# Mutating an antibody against a Clostridium DUF4325 domain-containing protein

Target, the DUF4325 domain-containing protein: MKEIIVRDILKSNVAISKDDGDIVFNQIKTEIENKNSILIDFKNIDLINTAFLNNAIGKIYFIPIEKRMDTTVRIVNFPLEVMELLEEVINTAKEKASITEDA

Starting Fv (chains H: and L:, each numbered sequentially): VH: EVQLQQSGPGLVKPSQTLSLTCAISGDSITRNFVKWNWIRQSPSRGLEWLGRTYYRLRWKNDYAVSVKSRITINPDTSKNQFSLQLNSVTPEDTAVYYCARADGGDSYELWGVALDVWGQGTMVTVSS VL: QAVVTQPASVSGSPGQSITISCTGTSSDVGGLENVSWYQQHPGKAPKLIIYETSKRPSGISYRFSGSKSGNTASLTISGLQAEDEANYYCSSIEDVPSFGGGTKVTVL

All structures and effects described here come from models, and none has been checked by experiment.

## 1. H:L57T and H:Y108F

Q: What happens with H:L57T in CDR-H2 and H:Y108F in CDR-H3?

A: Predicted affinity falls. H:Phe108 keeps the tyrosine's contacts, but the smaller H:Thr57 loses target Leu80. H:Lys60 switches its salt bridge from target Glu84 to Glu87, and H:Lys35 loses its own. Either mutation could be responsible, and the starting design remains the parent.

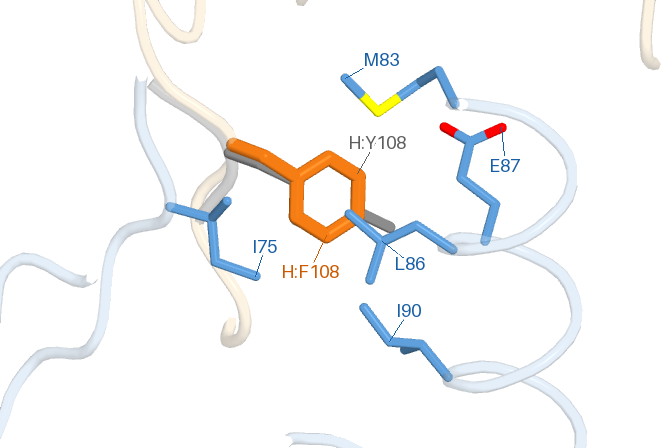
H:Y108F near target Ile75, Glu87 and Ile90, with the old side chain gray, the new one orange and target residues blue. Dashes in these pictures mark polar contacts in a single prediction; some don't hold up in repeat predictions, and the text doesn't count them.

## 2. H:W111L and L:G30D

Q: How does H:W111L in CDR-H3 fare alongside L:G30D in CDR-L1?

A: This pair lowers predicted affinity and is dropped. H:Trp111 rests against target Ile60, Tyr61, Arg68 and Val73 and hydrogen-bonds to the Thr71 backbone, whereas leucine only grazes the site. L:Asp30 also brings negative charge near target Glu101, so both lost packing and repulsion may contribute.

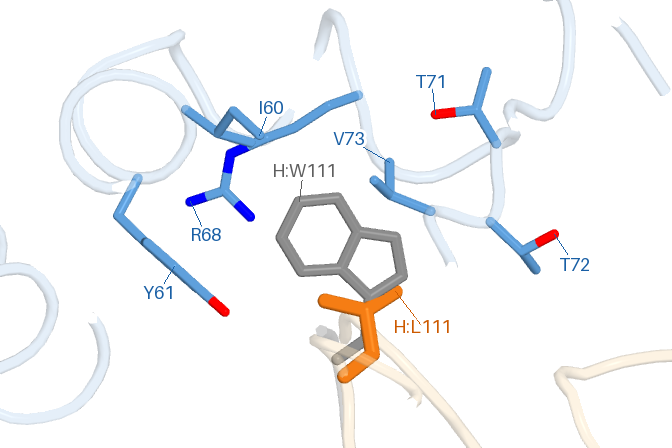
H:W111L with target Ile60, Tyr61, Arg68 and Val73.

## 3. H:S107T

Q: What does H:S107T do in CDR-H3?

A: Predicted affinity holds steady. Threonine keeps serine's contact with target Arg74 and, with its extra methyl group, reaches Val76 for no clear benefit. The parent keeps serine.

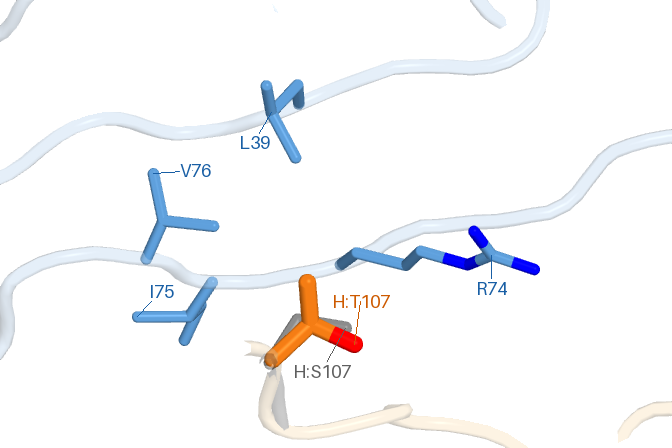
H:S107T beside target Arg74 and Val76.

## 4. H:S107E and H:W111T

Q: What about combining H:S107E with H:W111T?

A: Predicted affinity falls sharply, and the mutant is discarded. No reliable pose emerges, so its contacts are unknown. Threonine is probably too small to replace the tryptophan ring, but the glutamate may share the blame.

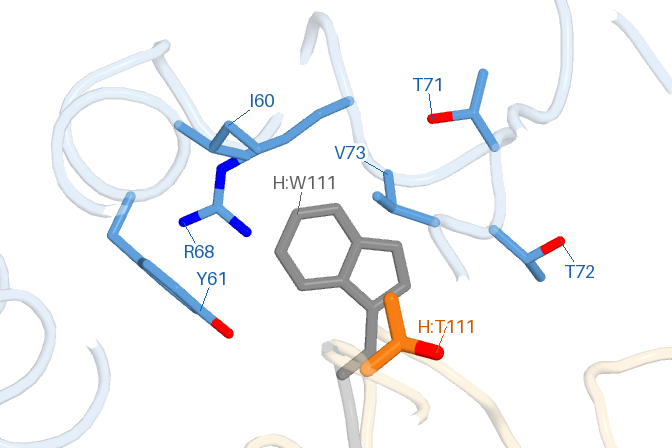
H:W111T with target Tyr61, Arg68 and Val73.

## 5. H:E109D and L:N34L

Q: What follows from H:E109D in CDR-H3 plus L:N34L in CDR-L1?

A: Predicted affinity rises, making this mutant the parent. Though shorter, H:Asp109 preserves the salt bridge to target Arg74. L:Leu34 settles against target Thr72, where asparagine had no lasting contact, while framework L:Lys68 leaves target Met69. The added packing may help, but neither mutation is tried alone.

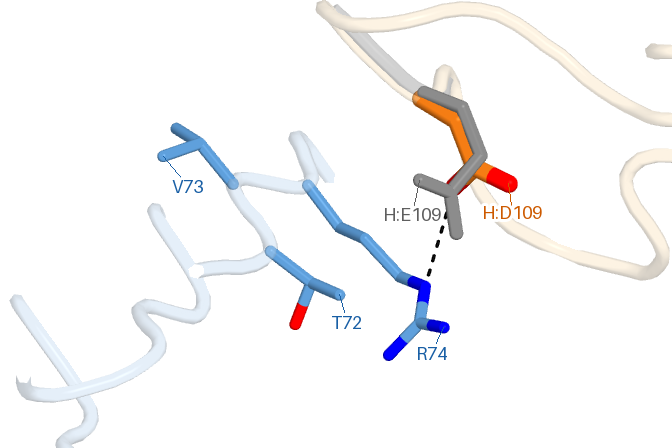
H:E109D near target Thr72, Val73 and Arg74.

## 6. H:L110Q and H:W111L

Q: How does CDR-H3 respond to H:L110Q with H:W111L?

A: A steep fall in predicted affinity rules the pair out, and the binder cannot be placed with confidence. In the parent, H:Leu110 nestles among target Ile60, Tyr61, Val73 and Ile75. Putting a polar amide there while shrinking its neighbor plausibly undoes a hydrophobic anchor.

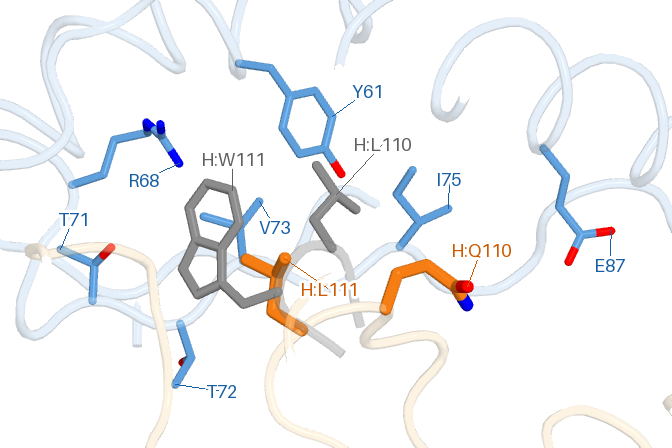
H:L110Q and H:W111L, overlaid on the parent's pose, with target Tyr61, Val73 and Ile75.

## 7. H:N32H and H:D106L

Q: What comes of H:N32H in CDR-H1 and H:D106L in CDR-H3?

A: Predicted affinity falls a long way, so the parent stays. The mutant has no dependable pose. The original residues only brush target Leu80 and Val76, respectively, so their contacts do not explain the loss.

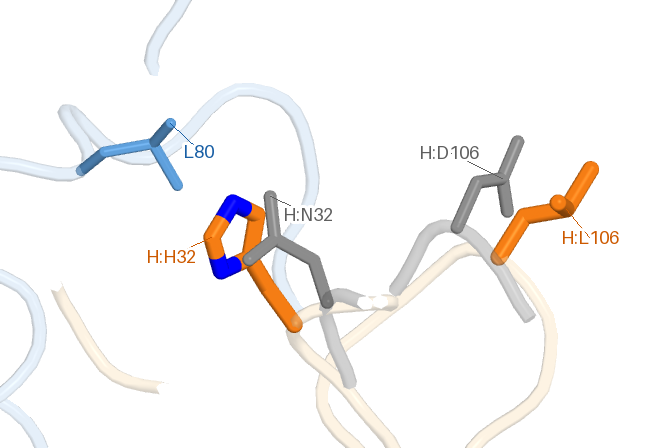
H:N32H and H:D106L, shown with target Leu80.

## 8. H:R31K and L:E33I

Q: What is the effect of H:R31K in CDR-H1 with L:E33I in CDR-L1?

A: Predicted affinity goes up, and both mutations are carried forward. Neither residue at H:31 holds a steady target contact. L:Ile33 trades glutamate's salt bridge with target Arg68 for packing against that residue, and gains a backbone hydrogen bond with target Asp70. This makes L:E33I the likelier contributor, though the pairing leaves it unproven.

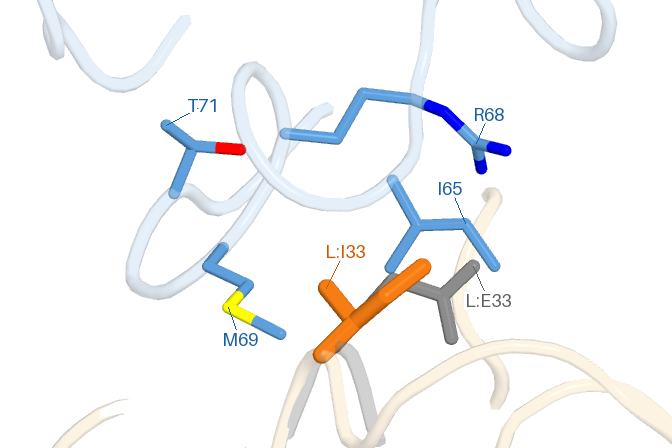
L:E33I beside target Ile65, Arg68 and Met69.

## 9. H:D106P

Q: How does H:D106P fare on its own?

A: It brings a large fall in predicted affinity and is rejected. Aspartate and proline both lie at the fringe of target Val76, yet L:Ile33 loses its backbone bond with target Asp70. Perhaps the aspartate supports a CDR-H3 shape that other residues do not.

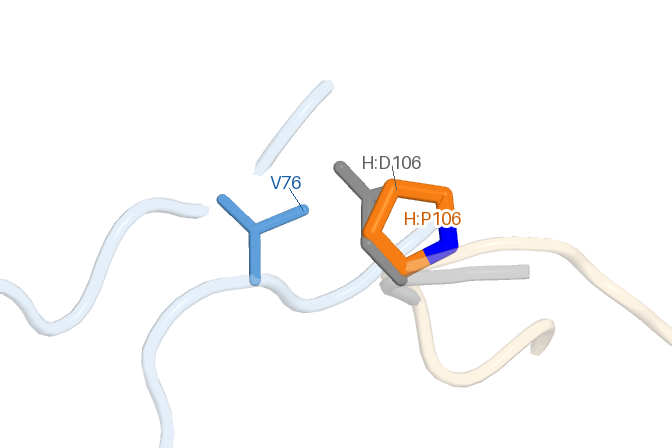
H:D106P next to target Val76.

## 10. L:I33Q

Q: What does L:I33Q do in CDR-L1?

A: Predicted affinity falls steeply, so isoleucine stays. Glutamine gives up the packing on target Arg68 and the backbone bond with Asp70, only skimming Ile65. The binder shifts, and although L:Lys55 gains a hydrogen bond to target Thr72, H:Leu110 loses target Ile60. Nonpolar packing appears to suit this position better than a neutral amide.

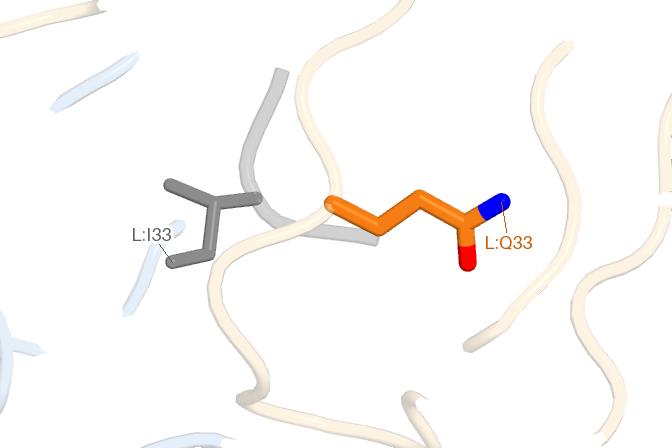
L:I33Q, with the parent overlaid on the new pose and no target residue near enough to draw.

## 11. H:R56I

Q: What happens with H:R56I in CDR-H2?

A: Up goes predicted affinity, and this mutant becomes the parent. Isoleucine keeps the packing on target Met83 but gives up arginine's salt bridge to Glu87. That glutamate also loses H:Lys35 and gains a hydrogen bond from H:Tyr54. A compact hydrophobic side chain may fit the methionine better while leaving room for the tyrosine.

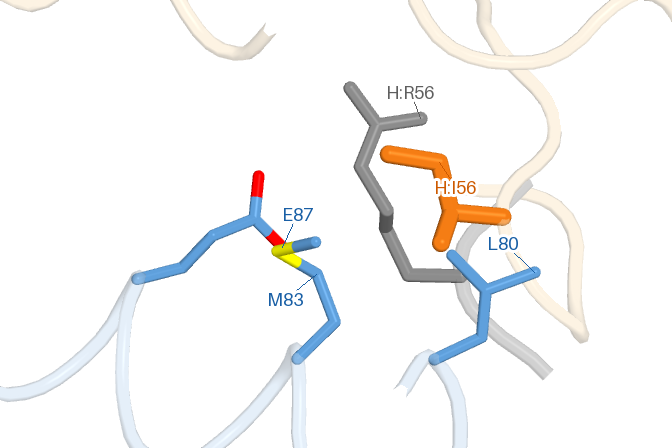
H:R56I near target Leu80, Met83 and Glu87.

## 12. H:D106E and H:S107I

Q: How do H:D106E and H:S107I work together in CDR-H3?

A: Predicted affinity falls heavily, and neither is kept. H:Ile107 adds contact with target Val76, while H:Glu106 finds no steady partner. Despite some new contacts elsewhere, H:Leu110 loses target Ile60, H:Trp111 loses a hydrogen bond to target Thr71, and L:Ile33 leaves target Arg68. The pair may unsettle the loop.

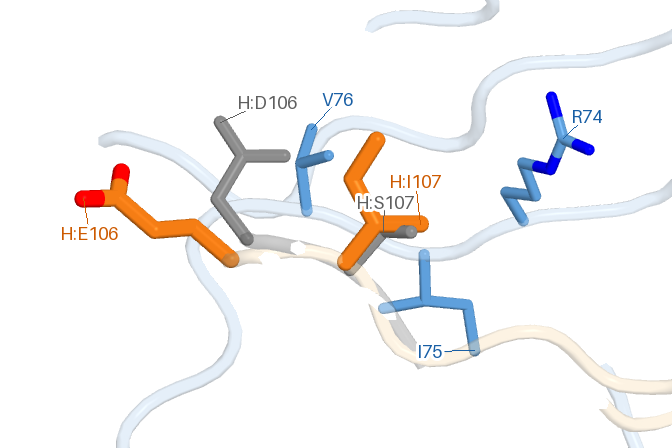
H:D106E and H:S107I with target Arg74, Ile75 and Val76.

## 13. H:L110V and L:S27M

Q: What results from H:L110V in CDR-H3 plus L:S27M in CDR-L1?

A: The pair is set aside because predicted affinity falls. Valine keeps leucine's backbone hydrogen bonds but no longer reaches target Ile60, and H:Tyr108 loses its packing on target Glu87. L:Met27 newly touches target Glu66 and Met69. A less well filled hydrophobic patch is a plausible cause, though not an isolated one.

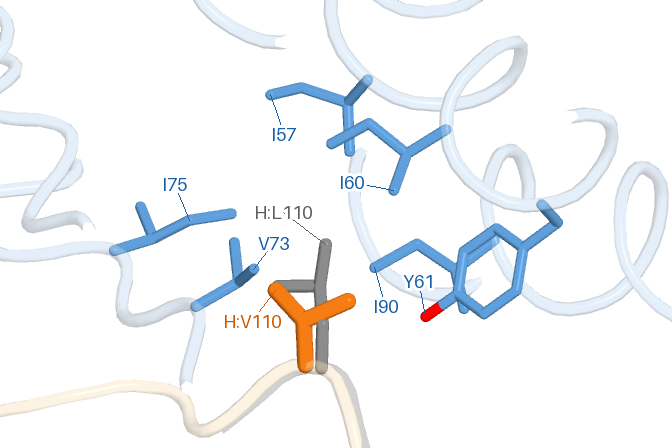
H:L110V among target Ile60, Tyr61, Val73 and Ile75.

## 14. H:K60R and H:W111Q

Q: What about H:K60R in CDR-H2 with H:W111Q in CDR-H3?

A: Predicted affinity falls far below that of the parent, which stays. H:Arg60 retains the salt bridge to target Glu87. H:Gln111 touches target Thr72 and hydrogen-bonds to the Val73 backbone, but abandons tryptophan's broad packing. H:Leu110 and L:Ile33 lose contacts too. The missing ring is the likelier cause.

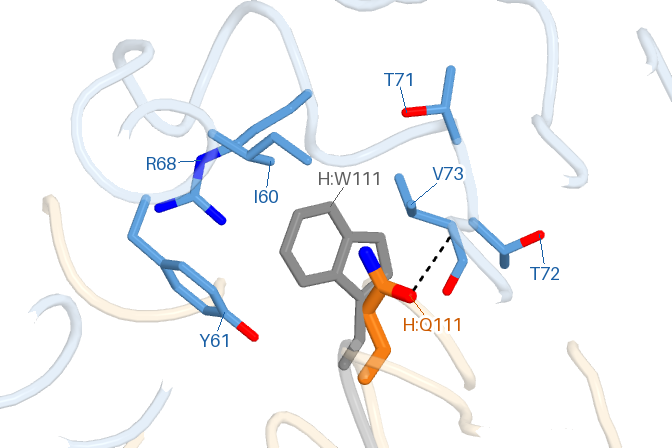
H:W111Q with target Tyr61, Arg68, Thr72 and Val73.

## 15. H:L57R and L:D28V

Q: How does H:L57R in CDR-H2 fare with L:D28V in CDR-L1?

A: Predicted affinity is essentially unchanged, and so the parent is retained. Arginine's long side chain preserves the packing on target Leu80 and Glu81 and adds a hydrogen bond to the Glu81 backbone. L:Val28 loses aspartate's faint contact with target Glu101.

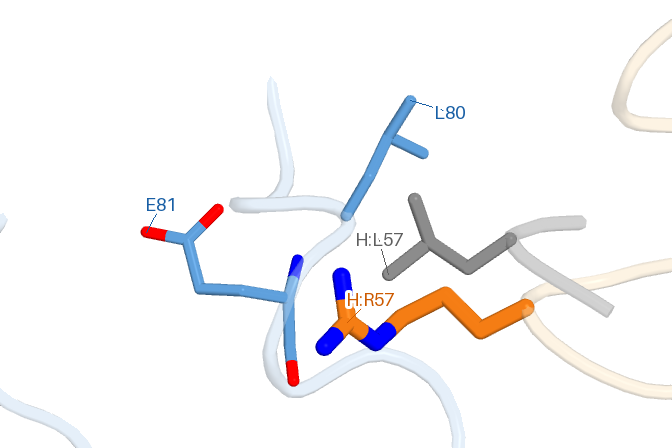
H:L57R beside target Leu80 and Glu81.

## 16. L:S27Y and L:L32I

Q: What do L:S27Y and L:L32I do in CDR-L1?

A: Predicted affinity stays about level, and neither is adopted. L:Tyr27, like serine, makes no lasting target contact. L:Ile32 only skims target Ile65 and Met69, much as leucine skimmed Met69.

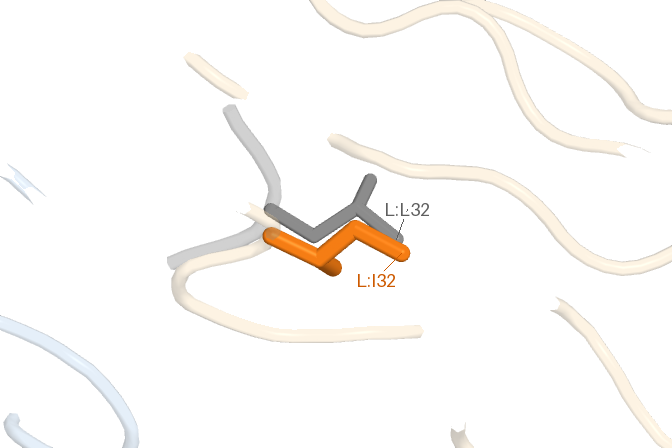
L:L32I, with no target residue close enough to show.

## The best design and what the target wants

Mutant 11 is the best design. It carries H:R31K, H:R56I, H:E109D, L:E33I and L:N34L, and its predicted affinity is far above the start's.

Its sequence: VH: EVQLQQSGPGLVKPSQTLSLTCAISGDSITKNFVKWNWIRQSPSRGLEWLGRTYYILRWKNDYAVSVKSRITINPDTSKNQFSLQLNSVTPEDTAVYYCARADGGDSYDLWGVALDVWGQGTMVTVSS VL: QAVVTQPASVSGSPGQSITISCTGTSSDVGGLILVSWYQQHPGKAPKLIIYETSKRPSGISYRFSGSKSGNTASLTISGLQAEDEANYYCSSIEDVPSFGGGTKVTVL

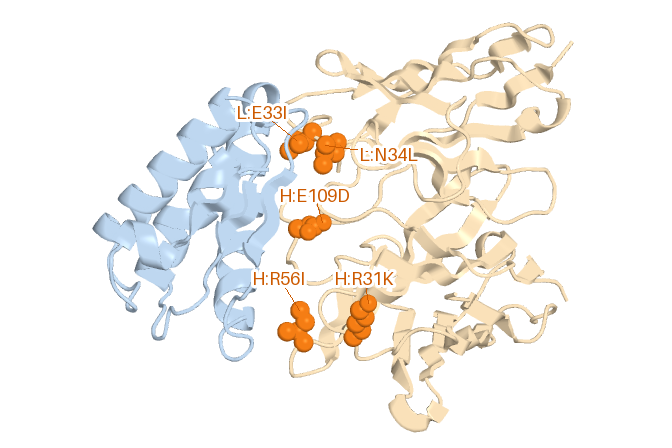
The final complex, with the target pale blue, the binder pale orange and side chains that differ from the start as orange spheres.

The predictions favor a CDR-H3 that pairs its backbone with the target strand at Val73 and Ile75 and covers the hydrophobic patch around Ile60 and Tyr61. That means leucine at H:110 and tryptophan at H:111, with an aromatic ring at H:108 against target Ile90. Every replacement at H:110 or H:111 lowers predicted affinity, although each comes with a second mutation.

Around this core, the models favor nonpolar side chains: H:Ile56 on target Met83, L:Ile33 on target Ile65 and Arg68, and possibly L:Leu34 by target Asp70 and Thr71. Complementary charges remain, with H:Asp109 and L:Glu52 at target Arg74, and H:Arg58 and H:Lys60 at target Glu84 and Glu87. Not every salt bridge is worth keeping, however, as H:R56I shows.

The predictions argue against smaller or more polar residues at H:110 and H:111, glutamine at L:33, and replacing H:Asp106, especially with proline, despite how little it touches the target. Extra contacts from H:57, H:107 or L:27 bring no predicted gain in these mutants.